The target was the EIIA component of an ascorbate-specific PTS system from Lacrimispora, a protein of the kind that relays phosphate during bacterial sugar uptake. The binder was a 112-residue nanobody.

Target sequence: MSIINEKCIALRLDASDAQEGIVKAGQVLLQEGYIRQEYIDAMLKNFEKNGPYFAIAPGFAMPHARPEDGVIQSGISLITLKTPVPFGSSNDPVKLIMALATSSDNEHLEFMTKIAGILGKEQVIERLYQCMTADEAMSIINND

Starting design: EVQLVESGGGLVQAGGSLRLSCVASGITSSLILAAWYRQPPGNERDWVATIFITTTIYADSVKGRFTVSRDNAKNTLYLQMNSLEPEDTATYYCWDWASIIWGQGTLVTVSS

Folding the sequences together gives this model.
């Protein structure tokens, strides 16, 4: 089962800073009806309050907020940045951002399990970063 | 409300070992995606390691020396630190991704 809608993949985007990267990752979900604007606002507030806690691996950030912060339905987005940007983390610069929205505990665990499987793939962050099409990214995400 | 409490820090000689613990309490968090960070004196908080279900990822500076693990029954995250060096001196924080909270930190001092 694919956890990502092909329309939620946007590659080689421009972002001048971490905040713009978070906004663009969230806008992909907003545009496809997964979240309300307040979810993006909440992700930015979490970043401001807690620092770059969601930069969880070299080059990779996974911003999120809580279900009550505006999730319509569970989904993830994947974006890559044409120019990697600093988030203020030792994992900088960030070049791959995966925004996660989940509406229930069961879906949360399901999505987390699938994402963990993706992150366990050999050199997956670099492989995804090099993708030029959503089909390429989907192939990496869905193949064992 | 979810709370994270780190423990196990202290003074240790270079070359020594420590095991840090982070106990999660409150409504939900199982530390499914969790991380250790450290803040050296006078410096920014640096990422140390992430555990994501069964996948573990480490900062280059600690690979081979530090091991992260989790005991789901006790809602506890561990950081085993071996071959400690003075550069590992820092306040160590655990962090739970789902609940978006930090612990209070535990100080590790490595003396030469």
């Amino acid at each position: 089962m694919s956890i990502i809608n092909e329309k939620c993949i946007a590659l080689r985007l421009d972002a001048s800073d971490a905040q713009e990267g978070i906004v663009k990752a969230g806008q992909v979900l907003l545009q496809e009806g997964y979240i309300r604007q307040e979810y993006i606002d909440a992700m930015l507030k979490n970043f401001e309050k807690n620092g770059p806690y969601f930069a969880i691996a070299p080059g990779f950030a996974m911003p999120h907020a809580r279900p009550e912060d505006g999730v319509i339905q569970s989904g993830i987005s994947l974006i890559t940045l044409k120019t990697p940007v600093p988030f203020g983390s030792s994992n900088d610069p960030v070049k791959l951002i995966m925004a996660l929205a989940t509406s229930s505990d069961n879906e949360h665990l399901e999505f987390m399990t699938k994402i963990a499987g993706i992150l366990g793939k050999e050199q997956v962050i670099e492989r995804l970063y090099q993708c030029m099409t959503a089909d390429e990214a989907m192939s990496i995400i869905n193949n064992d | 409300e979810v709370q994270l409490v780190e423990s196990g820090g202290g003074l240790v000689q270079a070359g020594g070992s420590l095991r840090l613990s982070c106990v999660a309490s409150g409504i939900t968090s199982s530390l499914i995606l969790a991380a250790w960070y450290r803040q050296p004196p006078g410096n920014e908080r640096d990422w140390v390691a992430t555990i994501f279900i069964t996948t573990t990822i480490y900062a280059d500076s600690v690979k081979g020396r530090f091991t992260v693990s989790r005991d789901n029954a006790k809602n506890t995250l561990y950081l085993q630190m071996n071959s400690l060096e003075p550069e590992d001196t820092a306040t160590y924080y655990c962090w739970d991704w789902a609940s978006i909270i930090w612990g209070q930190g535990t100080l590790v001092t490595v003396s030469s």

The site combined target loops, including Tyr53 to Pro58, Met62 and His64, with a largely hydrophobic helical face around Met112, Ala116 and Leu119. Numbering is sequential along each chain, not by an antibody scheme. All structures and binding outcomes were computed from modelled interfaces, and none was measured.

The first candidate combined Thr50Lys and Phe52Leu in CDR2. Thr50 had hydrogen-bonded to the backbone of target Ile56, while Phe52 lay against target Met62, Met112, Ile115, Ala116 and Leu119. Once both were introduced, the nanobody became a weaker predicted binder, with no reliable pose. A long, charged lysine may have suited the backbone contact poorly, but neither substitution was tested alone.

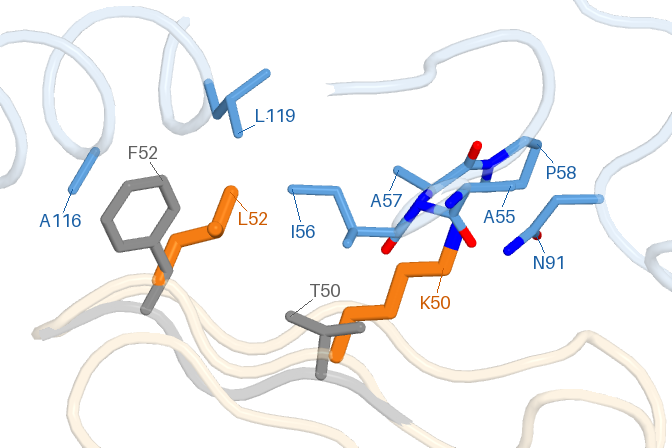
Thr50Lys and Phe52Leu laid onto the earlier pose near target Ile56, Ala116 and Leu119, with old side chains gray, new ones orange and target residues blue. Throughout, dashed lines are the polar contacts of just the one model drawn; the description keeps to bonds found in a majority of the models.

Phe52Tyr next added a hydroxyl to the ring on that hydrophobic patch. The result was a large decline in predicted binding, and the binder could not be placed with confidence. The patch probably offered the hydroxyl neither room nor a polar partner.

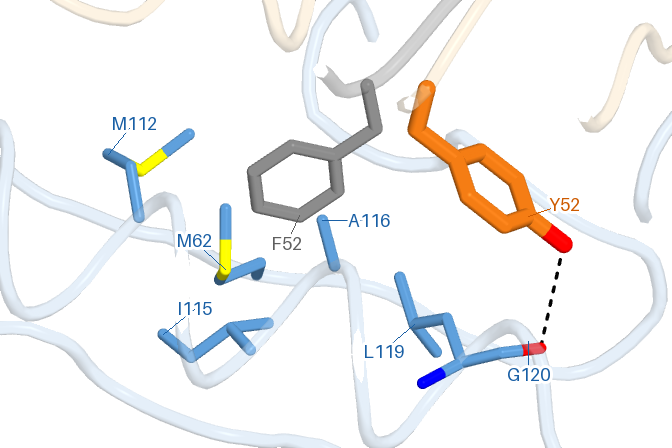
Phe52Tyr beside target Met62, Met112, Ala116 and Leu119.

Phe52Tyr was then paired with Ile100Val, which shortened a CDR3 residue touching target Asn46, His64 and Ala65. Set against the working design, its predicted binding was far inferior. No dependable pose emerged, and the tyrosine alone could account for that.

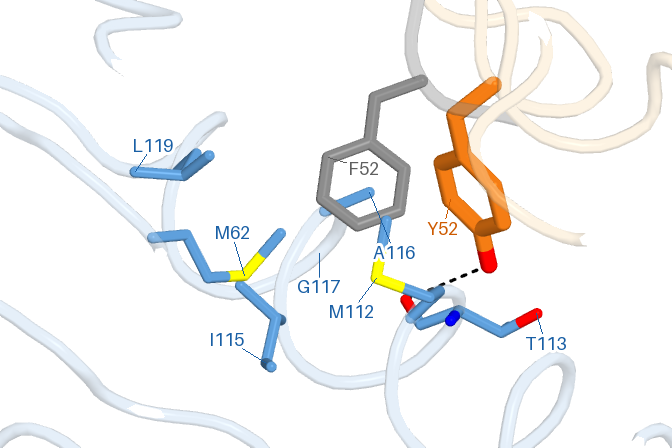
Phe52Tyr with target Met62, Met112, Ile115 and Ala116.

Another candidate joined Ile57Leu in CDR2 with Trp97Phe in CDR3. Ile57 had rested on target Ala57. Trp97 had hydrogen-bonded to target His64 and the Met62 backbone, also packing against Leu100, His108 and Met112. Predicted binding held about steady, and the starting design was retained. Leu57 only grazed the target, while Phe97 met target Ile56, Met62 and His64 without hydrogen bonding. Tryptophan therefore seemed dispensable, although a new contact between binder Ile32 and target Leu109 may have compensated.

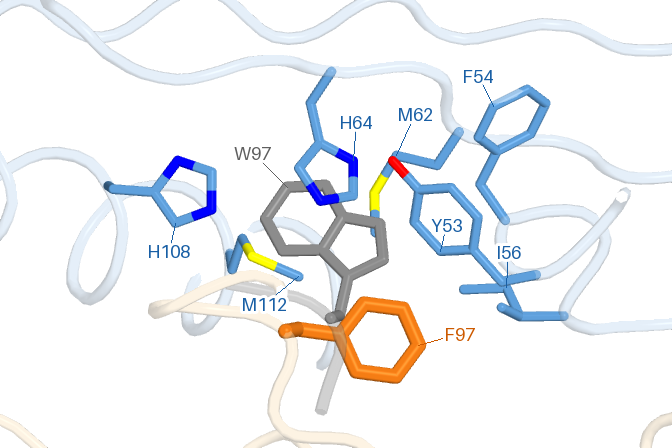
Trp97Phe among target Ile56, Met62 and His64.

Ile32Asp, Thr55Val, Trp97Arg and Ala98Tyr came together, spanning all three CDRs. Ile32 had brushed target Leu109 and Met112, and Thr55 had hydrogen-bonded to the backbone of target Ala116. Trp97 sat between target Met62 and His108, while Ala98 scarcely reached target His64 and His108. With these substitutions came much tighter predicted binding, and this became the working design.

Asp32 made little contact, but Val55 packed against target Ala116 and Gly120. Arg97 kept the backbone hydrogen bond to target His64 and added one to Thr102. Tyr98 lay against target Arg66 and Pro67, its backbone bonding to Arg66. A nonpolar group on the helix and a longer reach along the loop plausibly helped, though no single substitution could be credited.

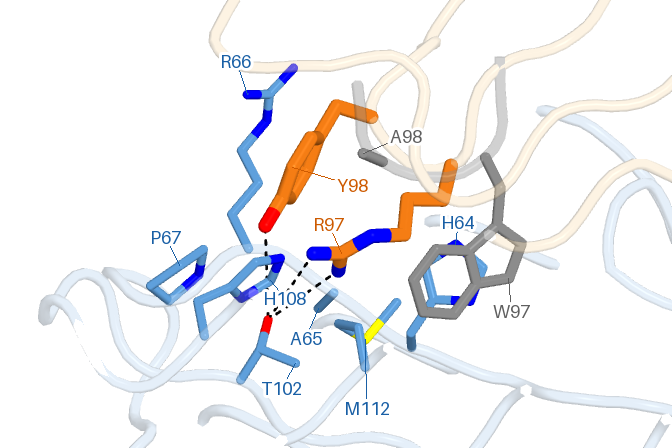
Trp97Arg and Ala98Tyr near target His64, Arg66, Pro67 and Thr102.

Phe52Tyr was tried in this new background, where Phe52 still covered the patch from target Met62 to Leu119. The candidate looked like a far worse binder in the prediction, and its placement was uncertain. The changes elsewhere had apparently made the hydroxyl no more welcome.

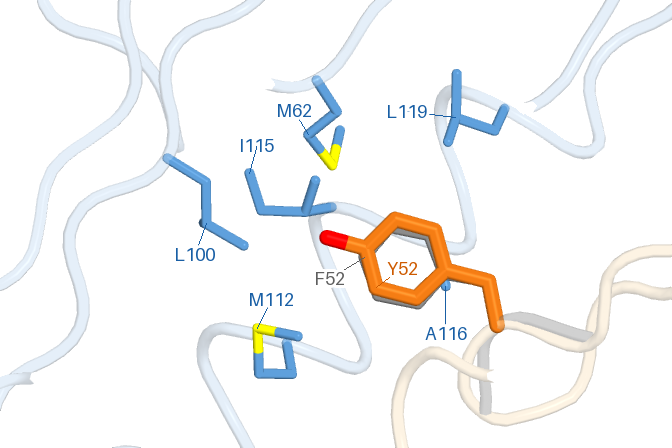
Phe52Tyr laid onto the earlier pose near target Met62, Met112 and Leu119.

Asp32Tyr replaced a CDR1 residue that had only skimmed target Met112. Once it was introduced, the nanobody became a much weaker predicted binder. Tyr32 reached target Leu109, but framework residues Tyr37 and Trp47 lost hydrogen bonds to the backbone of target Ala55 and Ile56, and binder Asp46 left target Ser90. The bulky ring may have disturbed how the nanobody sat.

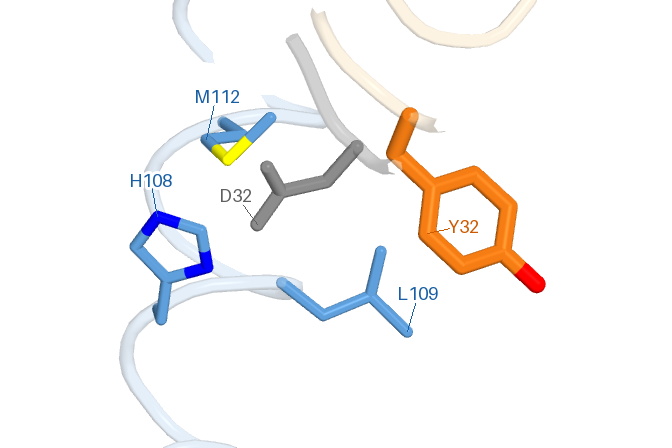
Asp32Tyr beside target His108, Leu109 and Met112.

Tyr98His altered the residue lying against target Arg66 and Pro67. What followed was a steep fall in predicted binding. His98 held no lasting contact, and binder Arg97 stopped packing on target His64, though a few helix contacts appeared. The smaller, more polar ring probably could not keep CDR3 against the target loop.

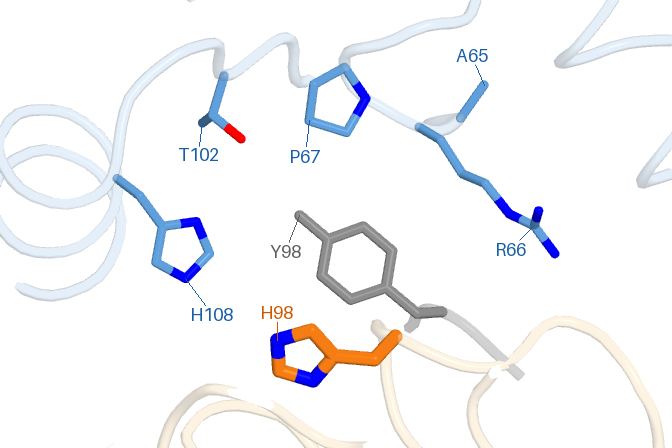
Tyr98His near target Arg66 and Pro67.

The next candidate paired Phe52Tyr, on the hydrophobic patch, with Tyr98Phe, which removed the hydroxyl from the ring at target Arg66 and Pro67. Its computed binding was far inferior to the working design's, with no trustworthy pose. Since Tyr52 did this alone, the value of the Tyr98 hydroxyl remained unknown.

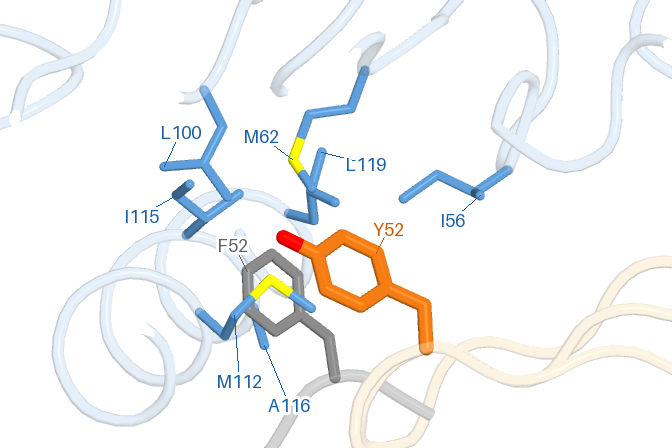
Phe52Tyr amid target Met62, Met112, Ile115 and Leu119.

Phe52Val exchanged the ring spanning target Met62, Met112, Ile115, Ala116 and Leu119 for a small branched side chain. Predicted binding improved, and the substitution was carried forward. Val52 touched only target Ala116 and Leu119, and binder Arg97 lost its backbone hydrogen bond to target His64. These reduced contacts did not explain the gain, though relief of crowding would fit both this result and the response to tyrosine.

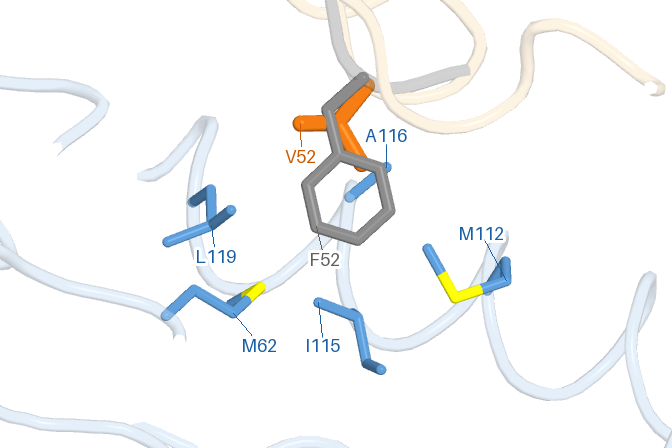
Phe52Val with target Met112, Ala116 and Leu119.

Asp32Tyr was repeated, with Asp32 now hydrogen-bonding to target His108 and resting on Met112. The prediction showed much looser binding. Yet Tyr32 kept that bond and packed against target His108, Leu109 and Met112, while binder Leu33 gained contact with target Met112 as Arg97 lost it. The contacts gave no clear explanation, although bulk or loss of the negative charge could have mattered.

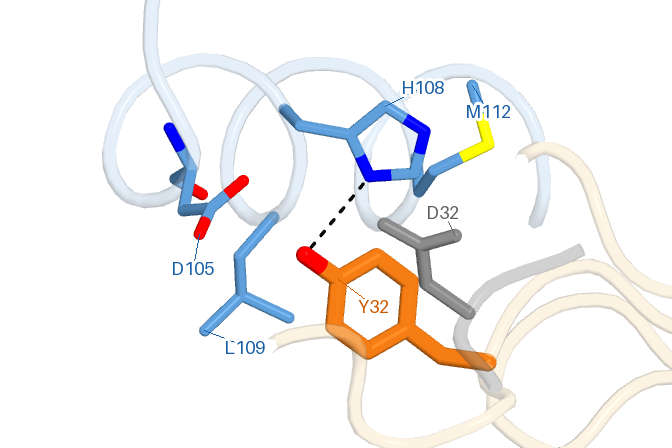
Asp32Tyr near target Asp105, His108, Leu109 and Met112.

Leu33Tyr and Ile53Phe put rings into CDR1 and CDR2. Leu33 had lightly touched target Ile56, Met62, His64, Leu100 and Met112, while Ile53 lay on target Met112, Thr113 and Ala116. This candidate looked far worse in predicted binding and had no convincing pose. Either ring, or both, may have been too large.

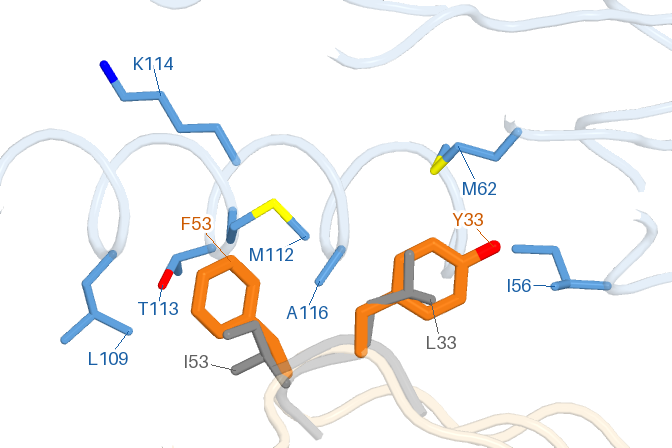
Leu33Tyr and Ile53Phe laid onto the earlier pose near target Ile56, Met62, Met112 and Ala116.

Asp32Tyr, Ile53Val, Arg97Gln and Ile100Glu were then combined. Asp32 and Ile53 had contacted the target helix around Met112, Arg97 had bonded to target Thr102, and Ile100 had touched target Asn46, Asn50 and Tyr53. Once these were introduced, predicted binding became much weaker. Tyr32 met target Leu109 and Val53 stayed on the helix, while Gln97 bonded to the target Met62 backbone and Glu100 to target Asn46. However, the pose shifted, and binder Tyr37 lost its bonds to the backbone of target Tyr53 and Ala55. Given its earlier results, Tyr32 may have been enough to cause the decline.

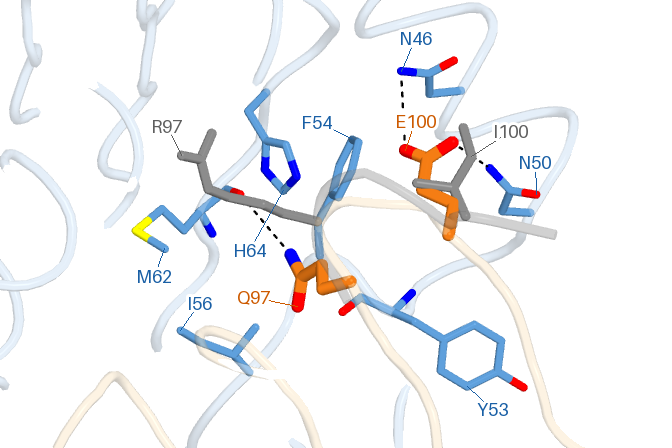
Arg97Gln and Ile100Glu near target Asn46, Tyr53, Met62 and His64.

Val52Tyr, Ile53Leu, Arg97Leu and Ile100Ser changed the CDR2 pair on target Ala116, along with the CDR3 residues at target Thr102 and Tyr53. The outcome was a large predicted decline, with no settled pose. Tyr52 was the likeliest cause, which left the other substitutions unjudged.

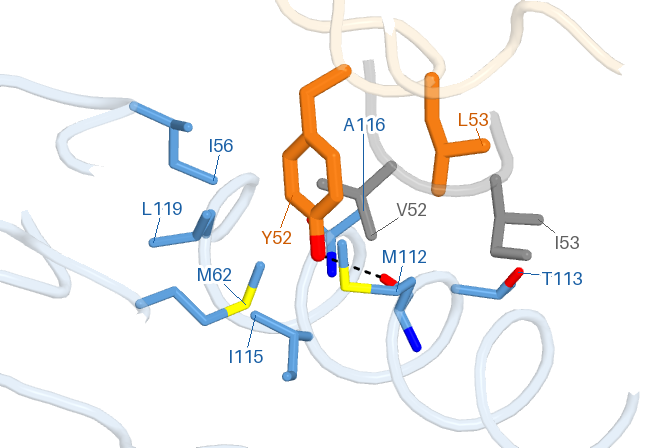
Val52Tyr and Ile53Leu beside target Met112, Ala116 and Leu119.

Ile53Val and Ile100Val each trimmed one carbon, from residues touching target Met112, Thr113 and Ala116, and target Asn46, Asn50 and Tyr53, respectively. Against the working design, predicted binding was superior, and both were kept. Val53 remained on target Met112 and Ala116, while Val100 only brushed target Arg66. Binder Ile101 now met target Asn50 and Tyr53, and binder Trp102 met target Asn50, although Arg97 left target Met112. The trimming may have let neighboring residues settle closer, but the two contributions were not separated.

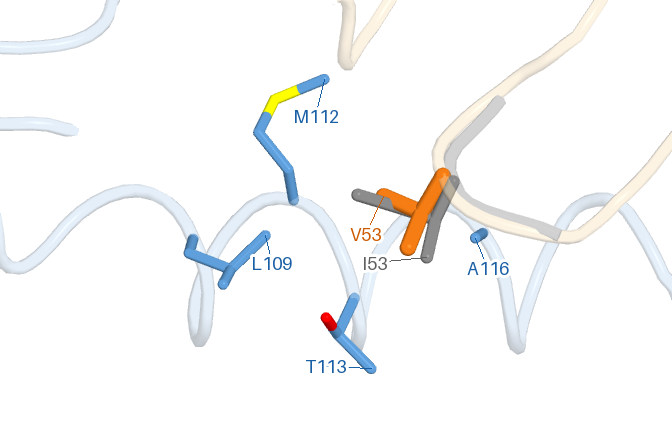
Ile53Val beside target Met112, Thr113 and Ala116.

That candidate was the best overall, with a confidently modelled interface and far better predicted binding than the start. It carried Ile32Asp, Phe52Val, Ile53Val, Thr55Val, Trp97Arg, Ala98Tyr and Ile100Val.

Final design: EVQLVESGGGLVQAGGSLRLSCVASGITSSLDLAAWYRQPPGNERDWVATIVVTVTIYADSVKGRFTVSRDNAKNTLYLQMNSLEPEDTATYYCWDRYSVIWGQGTLVTVSS

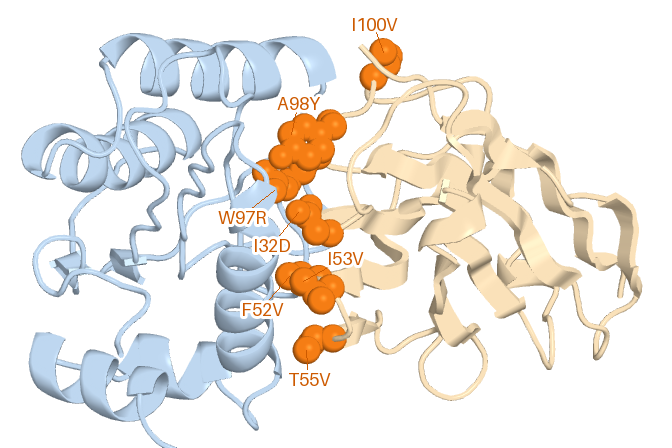
The whole final complex, with the target pale blue, the binder pale orange and side chains that differ from the start as orange spheres.

For this target, the predictions favored small hydrophobic side chains against the helical face, with valines at binder positions 52, 53 and 55, though only Val52 was tested alone. Along the target loop from Pro52 to Pro58, they favored keeping the backbone hydrogen bonds made by binder Tyr37, Trp47 and Thr50, with binder Trp95, Ile101 and Trp102 packing against target Tyr53. In CDR3, the best model placed Arg97 at target His64 and Thr102, and Tyr98 at target Arg66 and Pro67. A small residue such as aspartate suited binder position 32. The clearest things to avoid were tyrosine at binder positions 32 and 52 and histidine at 98, while Lys50 and rings at 33 and 53 were suspect only from combined substitutions. Extra contacts alone were a poor guide to predicted binding.